# Side-chain changes in a minibinder against a BrnT family toxin

A tryptophan on a lysine-bearing helix is the landmark of this site on the target, a bacterial BrnT family toxin. Beside the helix lie strands carrying hydrophobic side chains, and a polar loop.

Target sequence: MRIVDIIWRPEIIDKLSWKHGVTAEEVDQVLFGHPLFRKVQKGQIPGENVYAAFGRTESGRYLTVFFIYKQSREALVLTARDMDSSERKAYERR

Starting minibinder, 85 residues: MKKKPKVSVKYEGNNIIFVYTDEKGNKYVLDYQKYLKNPELVSDEIIELARKIAKQLLKQGQPVYAMMVQDNLDMILEKAKKLKQ

Predicted starting complex, target first:
Amino acid sequence: MRIVDIIWRPEIIDKLSWKHGVTAEEVDQVLFGHPLFRKVQKGQIPGENVYAAFGRTESGRYLTVFFIYKQSREALVLTARDMDSSERKAYERR
Amino acid sequence: MKKKPKVSVKYEGNNIIFVYTDEKGNKYVLDYQKYLKNPELVSDEIIELARKIAKQLLKQGQPVYAMMVQDNLDMILEKAKKLKQ
């Protein structure tokens, strides 16, 4: 999977900061680094499914980023949070 | 015959809108942008609708959308709380 850009809605940036303590910069670092991608949910539009990206920020933080992978190869970020313990174990064993 | 409730998802550009259809076929729309822009419109009915939508999305195998609805509800409740201060 190749992501050419991130579609940011301003309210998502605010929500990530307020609710999860996650910055847009940290999401950028995960999505454009070397994450593990998994399809986690069917989308409403064929070919635009919901994915998770499991990755680490430059500071070493373990994040899960949820996004719609659009037909344009852009990621529409829905939410992000710290990995839970099972996600971290799966990521470490990749 | 009994109909099952359903949540459907609509896209308006990059805005994601949730529509709850009840057992009688009545449709209820949750547009998060409306309540972000107009937090004074937040009501107990909208709160209940959001909770029904999140629960139904989990039943439909759409947990990421359920998480979005729960997070969005928390955000609009915080904005509505600030209007009363």

All structures and binding outcomes here are computed, and none is measured. Each mutant is built on the best design so far, called the parent, and compared with it. Target residues are labelled as such, and all others belong to the binder.

## Mutant 1

The Gly61→Arg + Val64→Leu + Met75→Leu variant, modelled with the target, is seemingly a far weaker binder. In the parent, Val64 in helix 3 rests on target Gln41, Val50 and Phe66, Met75 lies against target Asp14, Lys15 and Trp18, and loop residue Gly61 grazes target Gln41. The mutant cannot be placed reliably, so contacts cannot identify the cause.

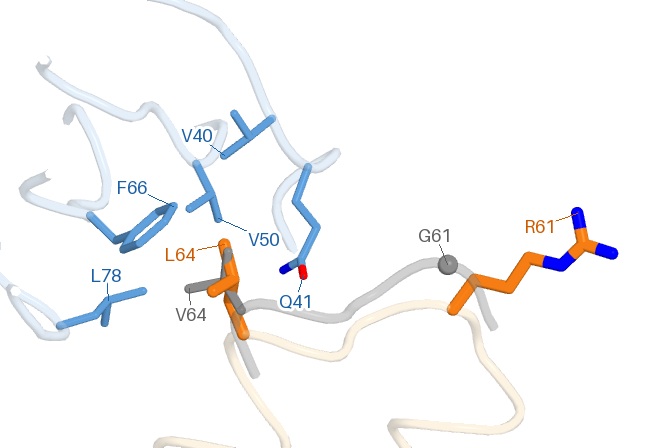
Val64→Leu and Gly61→Arg near target Gln41, Val50 and Phe66, with old side chains gray, new ones orange and target residues blue. The close-ups each come from a single predicted structure, whose polar contacts are dashed; the text counts only contacts that most of the models share.

## Mutant 2

If you make Val9→Leu + Gln62→Trp + Met67→Val, predicted binding goes down. Leu9 in strand 1 adds a backbone hydrogen bond to target Gln44, and loop residue Trp62 bonds to the backbone of target Lys42. However, Val67 in helix 3 loses methionine's contacts with target Phe66 and Thr79. Its shorter reach may outweigh both additions.

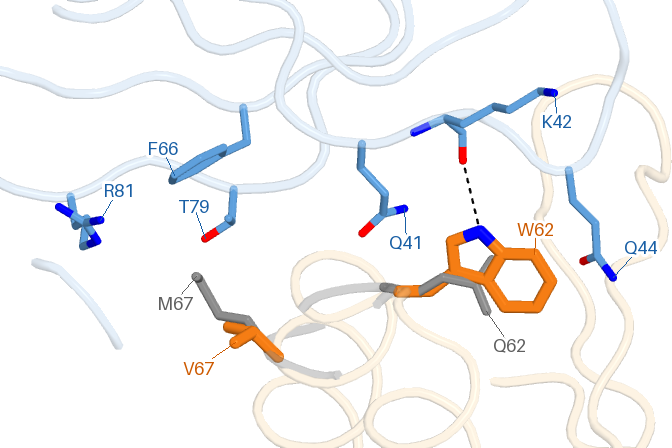
Gln62→Trp and Met67→Val with target Gln41, Lys42, Phe66 and Thr79.

## Mutant 3

For Val64→Glu + Asp71→Asn, computed binding is much lower, and no dependable complex emerges. Glutamate brings a charge to the position facing target Val50 and Phe66, while asparagine removes one from helix 3 beside target Lys15 and Lys19. Either could be costly.

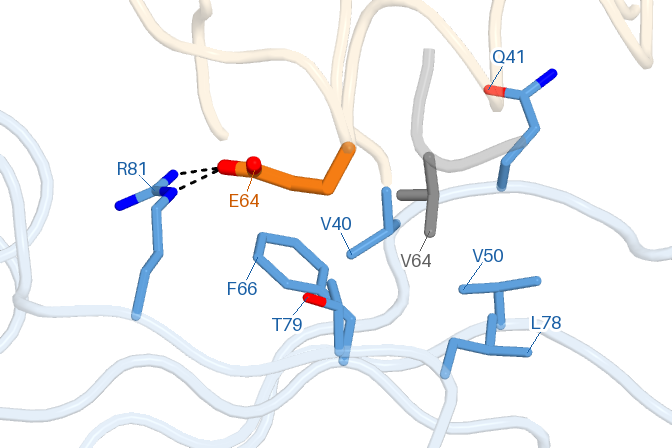
Val64→Glu with target Val40, Val50 and Phe66.

## Mutant 4

The way I see it, Val9→Leu + Gln62→Thr is a non-event for predicted binding. Thr62 touches target Gln41 as glutamine does, and Leu9 adds its backbone bond to target Gln44. Both positions seem fairly tolerant, and the parent stays.

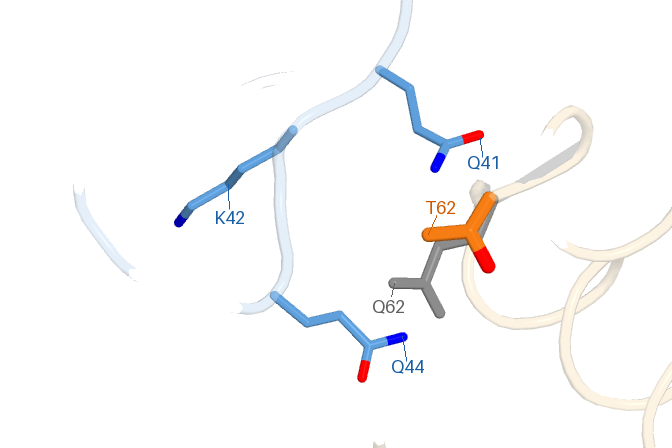
Gln62→Thr with target Gln41, Lys42 and Gln44.

## Mutant 5

Modelled in complex, Val9→Asn + Gln62→Ala + Tyr65→His appears to be a weaker binder. Asn9 still meets target Gln44, but Ala62 only brushes target Gln41. In helix 3, His65 trades tyrosine's packing against target Gln41 and Val50 for a hydrogen bond to that glutamine. One polar bond probably cannot repay the lost packing.

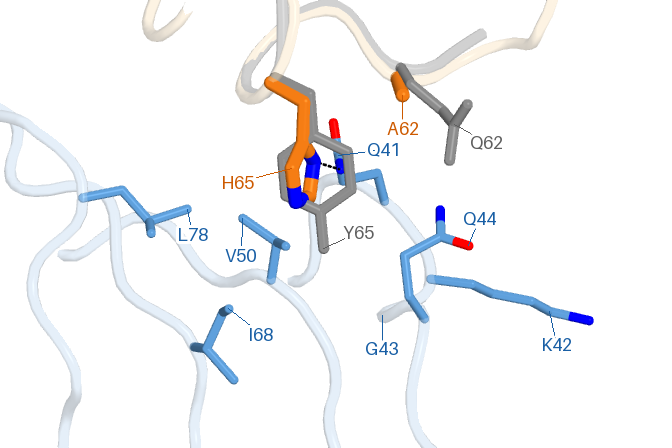
Tyr65→His and Gln62→Ala with target Gln41 and Val50.

## Mutant 6

If you make Gln33→Trp + Asp71→Tyr, expected binding drops. Trp33 in helix 1 leans on target Glu11 without glutamine's hydrogen bond. Tyr71 touches target Lys19 and His20, but gives up the bond to that histidine and the contact with target Lys15. A small acid plausibly suits this basic patch better than a bulky ring.

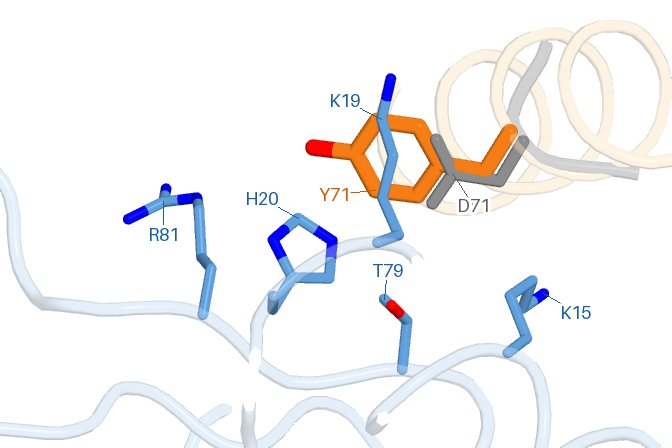
Asp71→Tyr with target Lys15, Lys19 and His20.

## Mutant 7

For Val9→Tyr + Val64→Ser + Met75→Asp, predicted binding is far lower. There is no trustworthy complex to inspect. I suspect that serine covers the hydrophobic strands poorly, and that aspartate is unwelcome beside target Asp14 and Trp18.

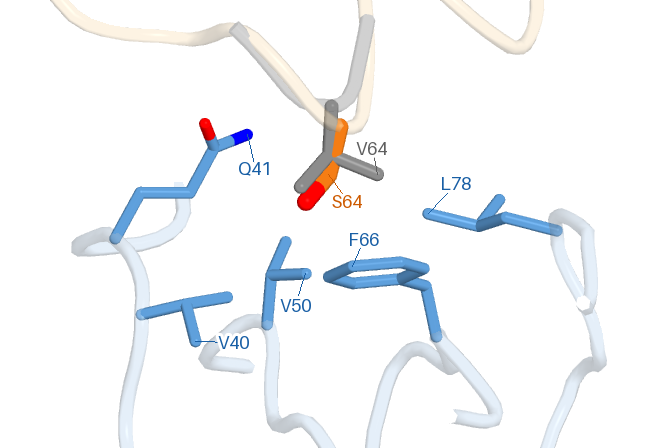
Val64→Ser with target Gln41, Val50 and Phe66.

## Mutant 8

As I read it, Tyr65→Trp + Asp74→His is a loss for modelled binding. The ring at 65 shifts from target Gln41 and Val50 to target Ile68 and Leu78. His74 in helix 3 stays against target Trp18, but the salt bridge to target Lys19 becomes a hydrogen bond. The displaced ring or the missing charge could be responsible.

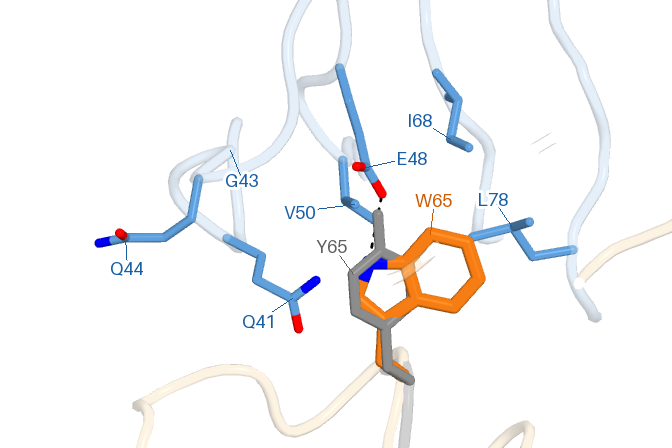
Tyr65→Trp with target Gln41, Val50, Ile68 and Leu78.

## Mutant 9

The Tyr11→Met + Leu36→Tyr variant, modelled with the target, is seemingly a stronger binder. Tyr36 in helix 1 keeps leucine's contact with target Glu11 and extends to target Asp14, adding packing and a hydrogen bond. Met11 in strand 1 retains target Ile45 but lets go of target Gln44 and Ile68. Tyr36 looks the likelier contributor, though neither change is tested alone. Both enter the parent.

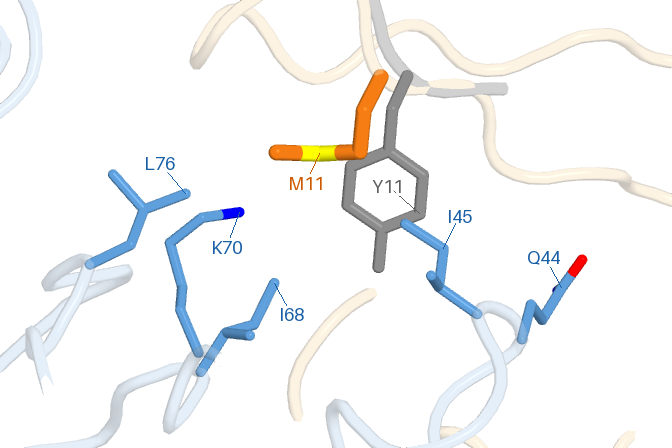
Tyr11→Met with target Gln44, Ile45 and Ile68.

## Mutant 10

If you make Val9→Tyr + Ile16→Val, computed binding goes down. Tyr9 adds hydrogen bonds to target Gln44 and contact with target Gly43. In strand 2, Ile16 skims target Ile68 and Leu78, whereas Val16 skims only the latter. Loop residue Asn14 also loses its backbone bond to target Arg9. These mixed shifts do not clearly explain the decline.

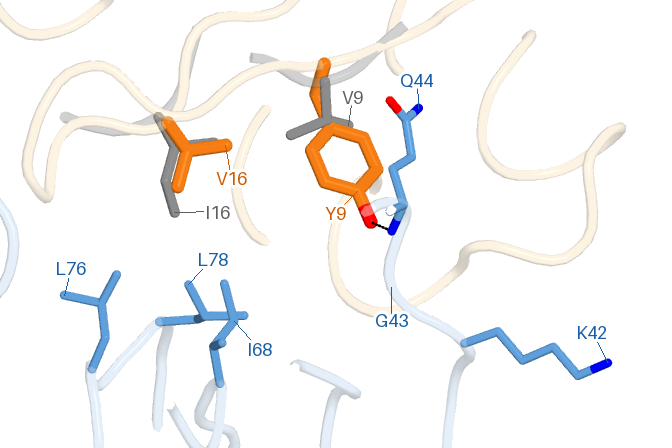
Val9→Tyr and Ile16→Val with target Gly43, Gln44, Ile68 and Leu78.

## Mutant 11

For Ile16→Met + Tyr36→Thr, expected binding is much lower. Met16 remains marginal, just reaching target Leu78. Thr36 loses all of tyrosine's contacts with target Glu11 and Asp14, which suggests that position 36 needs enough length to reach the target helix.

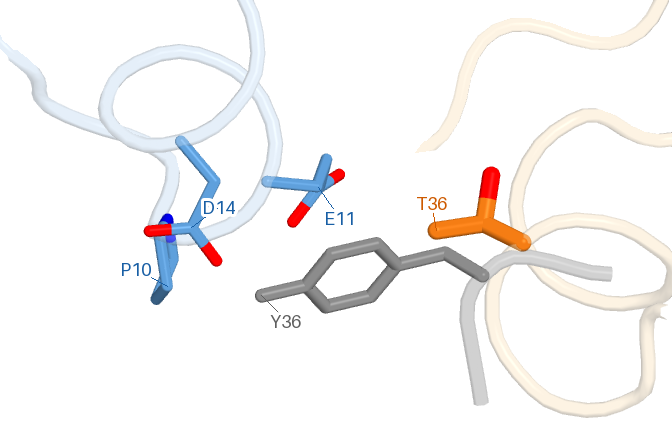
Tyr36→Thr with target Pro10, Glu11 and Asp14.

## Mutant 12

To my eye, Tyr36→Phe + Met75→Phe makes little difference to predicted binding. Lacking the hydroxyl, Phe36 keeps target Glu11 but loses target Asp14. Phe75 covers target Asp14, Lys15 and Trp18, as methionine does. The changes may each be neutral or may cancel out, and neither is kept here.

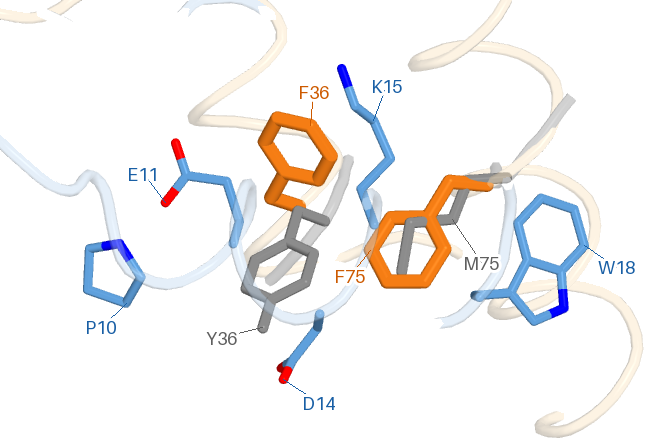
Met75→Phe and Tyr36→Phe with target Glu11, Asp14, Lys15 and Trp18.

## Mutant 13

Modelled in complex, Met68→Val + Gln70→Leu + Met75→Phe looks like a stronger binder. These helix 3 positions gain no partners: Val68 still meets target Leu78, Phe75 meets target Asp14, Lys15 and Trp18, and position 70 still has no lasting contact. An aromatic ring may fit the target tryptophan better, but the contacts leave the cause open. All three changes carry forward.

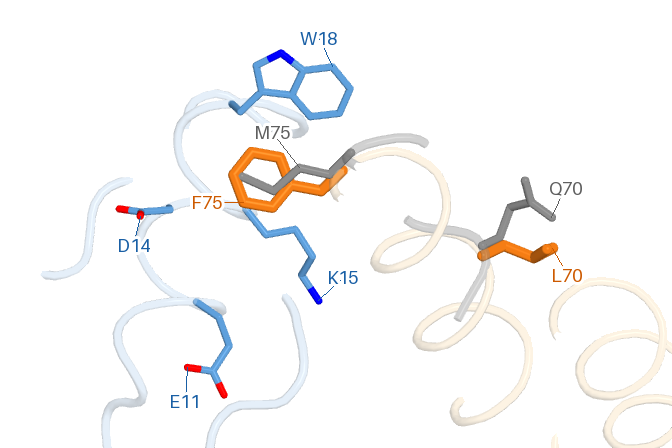
Met75→Phe and Gln70→Leu with target Asp14, Lys15 and Trp18.

## Mutant 14

If you make Val64→Leu + Asp74→Glu, predicted binding falls sharply. Leu64 still sits against target Val40, Val50 and Phe66, and Glu74 preserves the salt bridge to target Lys19, although Met67 loses target Thr79. The contacts hardly account for so large a fall. Each side chain grows by one carbon, so crowding is possible.

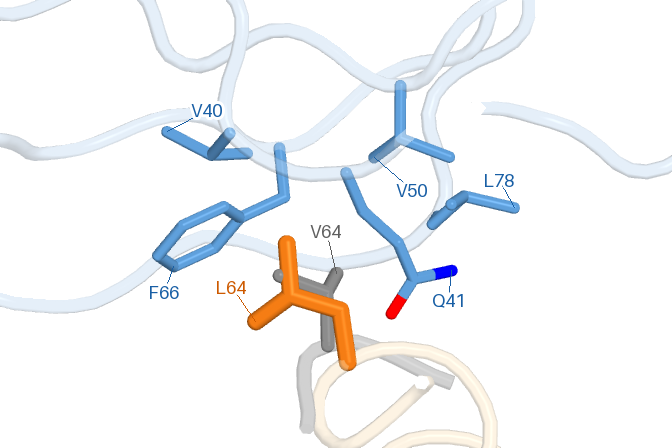
Val64→Leu with target Val40, Gln41, Val50 and Phe66.

## Mutant 15

For Tyr65→Leu + Met67→Asp, modelled binding is far lower. Leu65 keeps the backbone bond to target Gln41 but loses the ring's packing there and on target Val50. Asp67 abandons target Phe66 and Thr79, and Val64 slips off target Val50. Helix 3 seems to lose much of its hydrophobic hold on the strands.

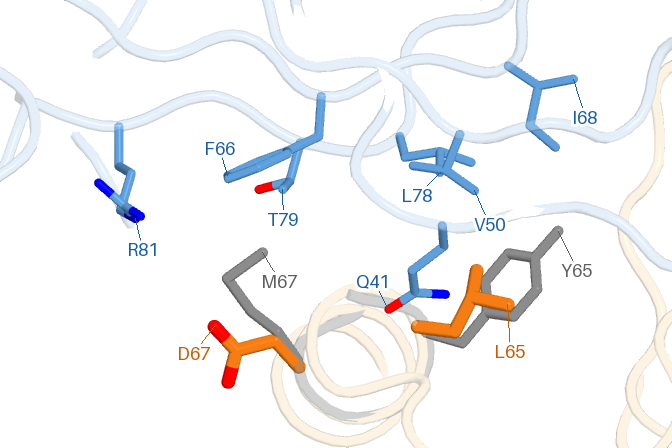
Tyr65→Leu and Met67→Asp with target Gln41, Val50, Phe66 and Thr79.

## Mutant 16

The way I see it, Val9→Leu + Ile16→Trp is a loss for computed binding. Leu9 matches valine's contacts with target Gln44. Trp16 reaches well beyond isoleucine, to target Arg9, Ile12, Leu76 and Leu78, while Met67 loses target Thr79. Added contact evidently guarantees nothing, and the large ring may disturb how the binder sits.

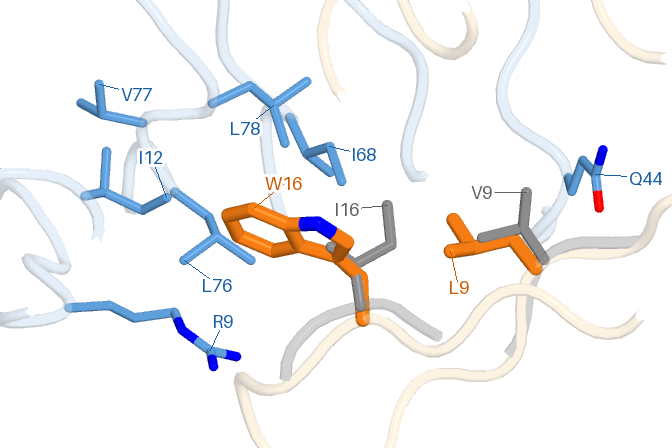
Ile16→Trp and Val9→Leu with target Arg9, Ile12, Gln44, Leu76 and Leu78.

## Mutant 17

The Lys3→Phe + Gln33→Lys variant, modelled with the target, seemingly binds more strongly. Lys33 settles against target Glu11, which glutamine only grazes in the parent. Neighbouring Tyr32 gains a hydrogen bond to that glutamate's backbone and contact with target Ile12. Opposite charges may help, though no salt bridge appears. Loop position 3 has no stable contact before or after, but an indirect effect remains possible. Both changes are kept.

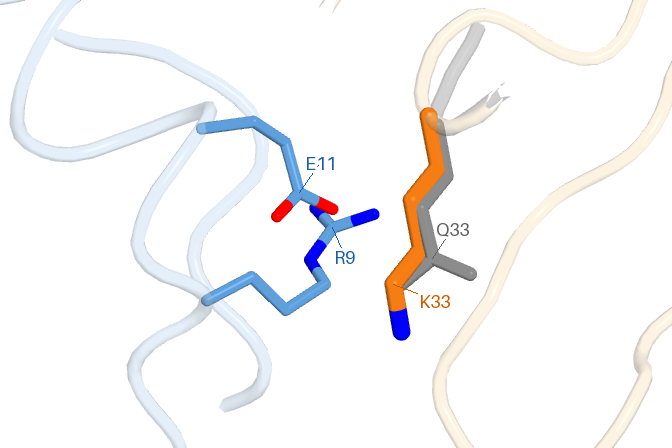
Gln33→Lys with target Arg9 and Glu11.

## Mutant 18

If you make Val68→Phe + Asn72→Gly, expected binding goes down. Phe68 touches target Ile12 as well as target Leu78, while Tyr32 loses target Glu11 and Ile12, perhaps displaced by the new ring. Gly72 forfeits asparagine's hydrogen bond to target Lys15 and may also loosen helix 3.

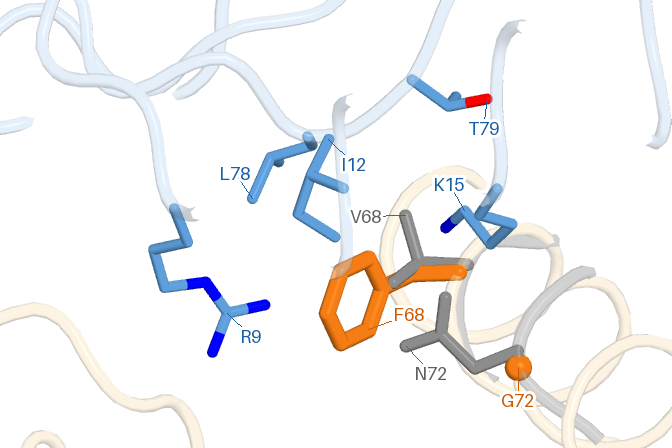
Val68→Phe and Asn72→Gly with target Ile12, Lys15 and Leu78.

## Mutant 19

For Ile16→Gln + Asp71→Leu, predicted binding is much lower. The parent's Asp71 forms salt bridges with target Lys15 and Lys19 and hydrogen bonds with target His20 and Thr79. Leucine occupies the spot but supplies none of these bonds, probably a major cost. Gln16 also gives up isoleucine's packing against target Leu76.

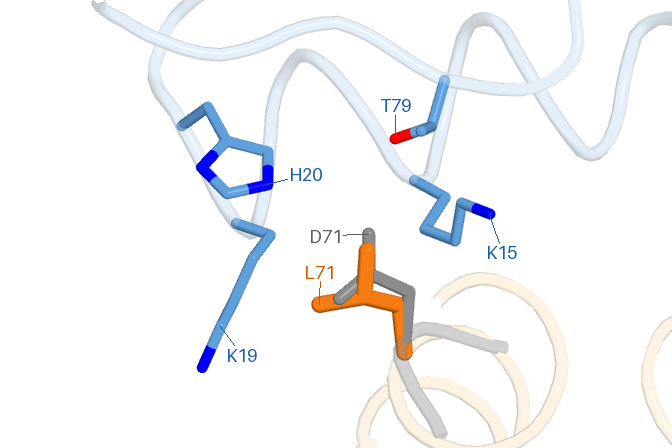
Asp71→Leu with target Lys15, Lys19, His20 and Thr79.

## The final design and what the target favors

The best design is mutant 17: MKFKPKVSVKMEGNNIIFVYTDEKGNKYVLDYKKYYKNPELVSDEIIELARKIAKQLLKQGQPVYAMVVLDNLDFILEKAKKLKQ

It carries Lys3→Phe + Tyr11→Met + Gln33→Lys + Leu36→Tyr + Met68→Val + Gln70→Leu + Met75→Phe. Its predicted binding is far better than the starting design's, and its interface is modelled with confidence.

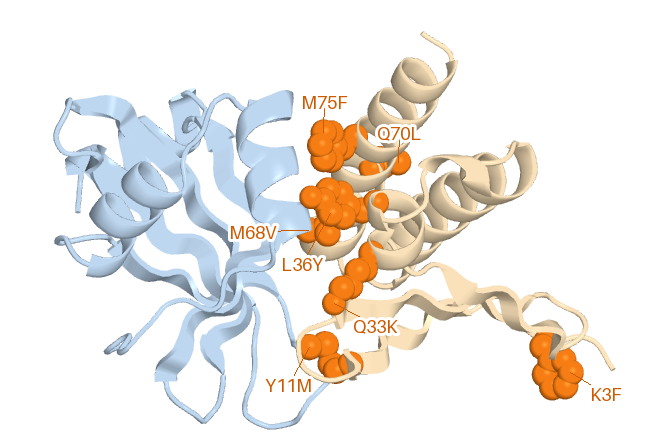
The final complex, with the target pale blue, the binder pale orange and side chains that differ from the start as orange spheres.

Because every mutant combines changes, preferences at single positions are inferences. The predictions favor an interface carried by helix 3. Facing the target strands, they favor compact valines at 64 and 68, tyrosine at 65 and a long, nonpolar methionine at 67. Facing the target helix, they favor aspartates at 71 and 74 and asparagine at 72 to pair with its lysines, and phenylalanine or methionine at 75 against target Trp18. Helix 1 complements target Glu11 and Asp14 with Tyr32, Lys33 and Tyr36.

The predictions disfavor enlarging Val64 or making it polar, replacing Tyr65, shortening positions 36 or 67, and removing the charge at 71 or 74. Large rings at 9, 16, 62 or 68 add contacts, yet appear only in mutants predicted to bind less well.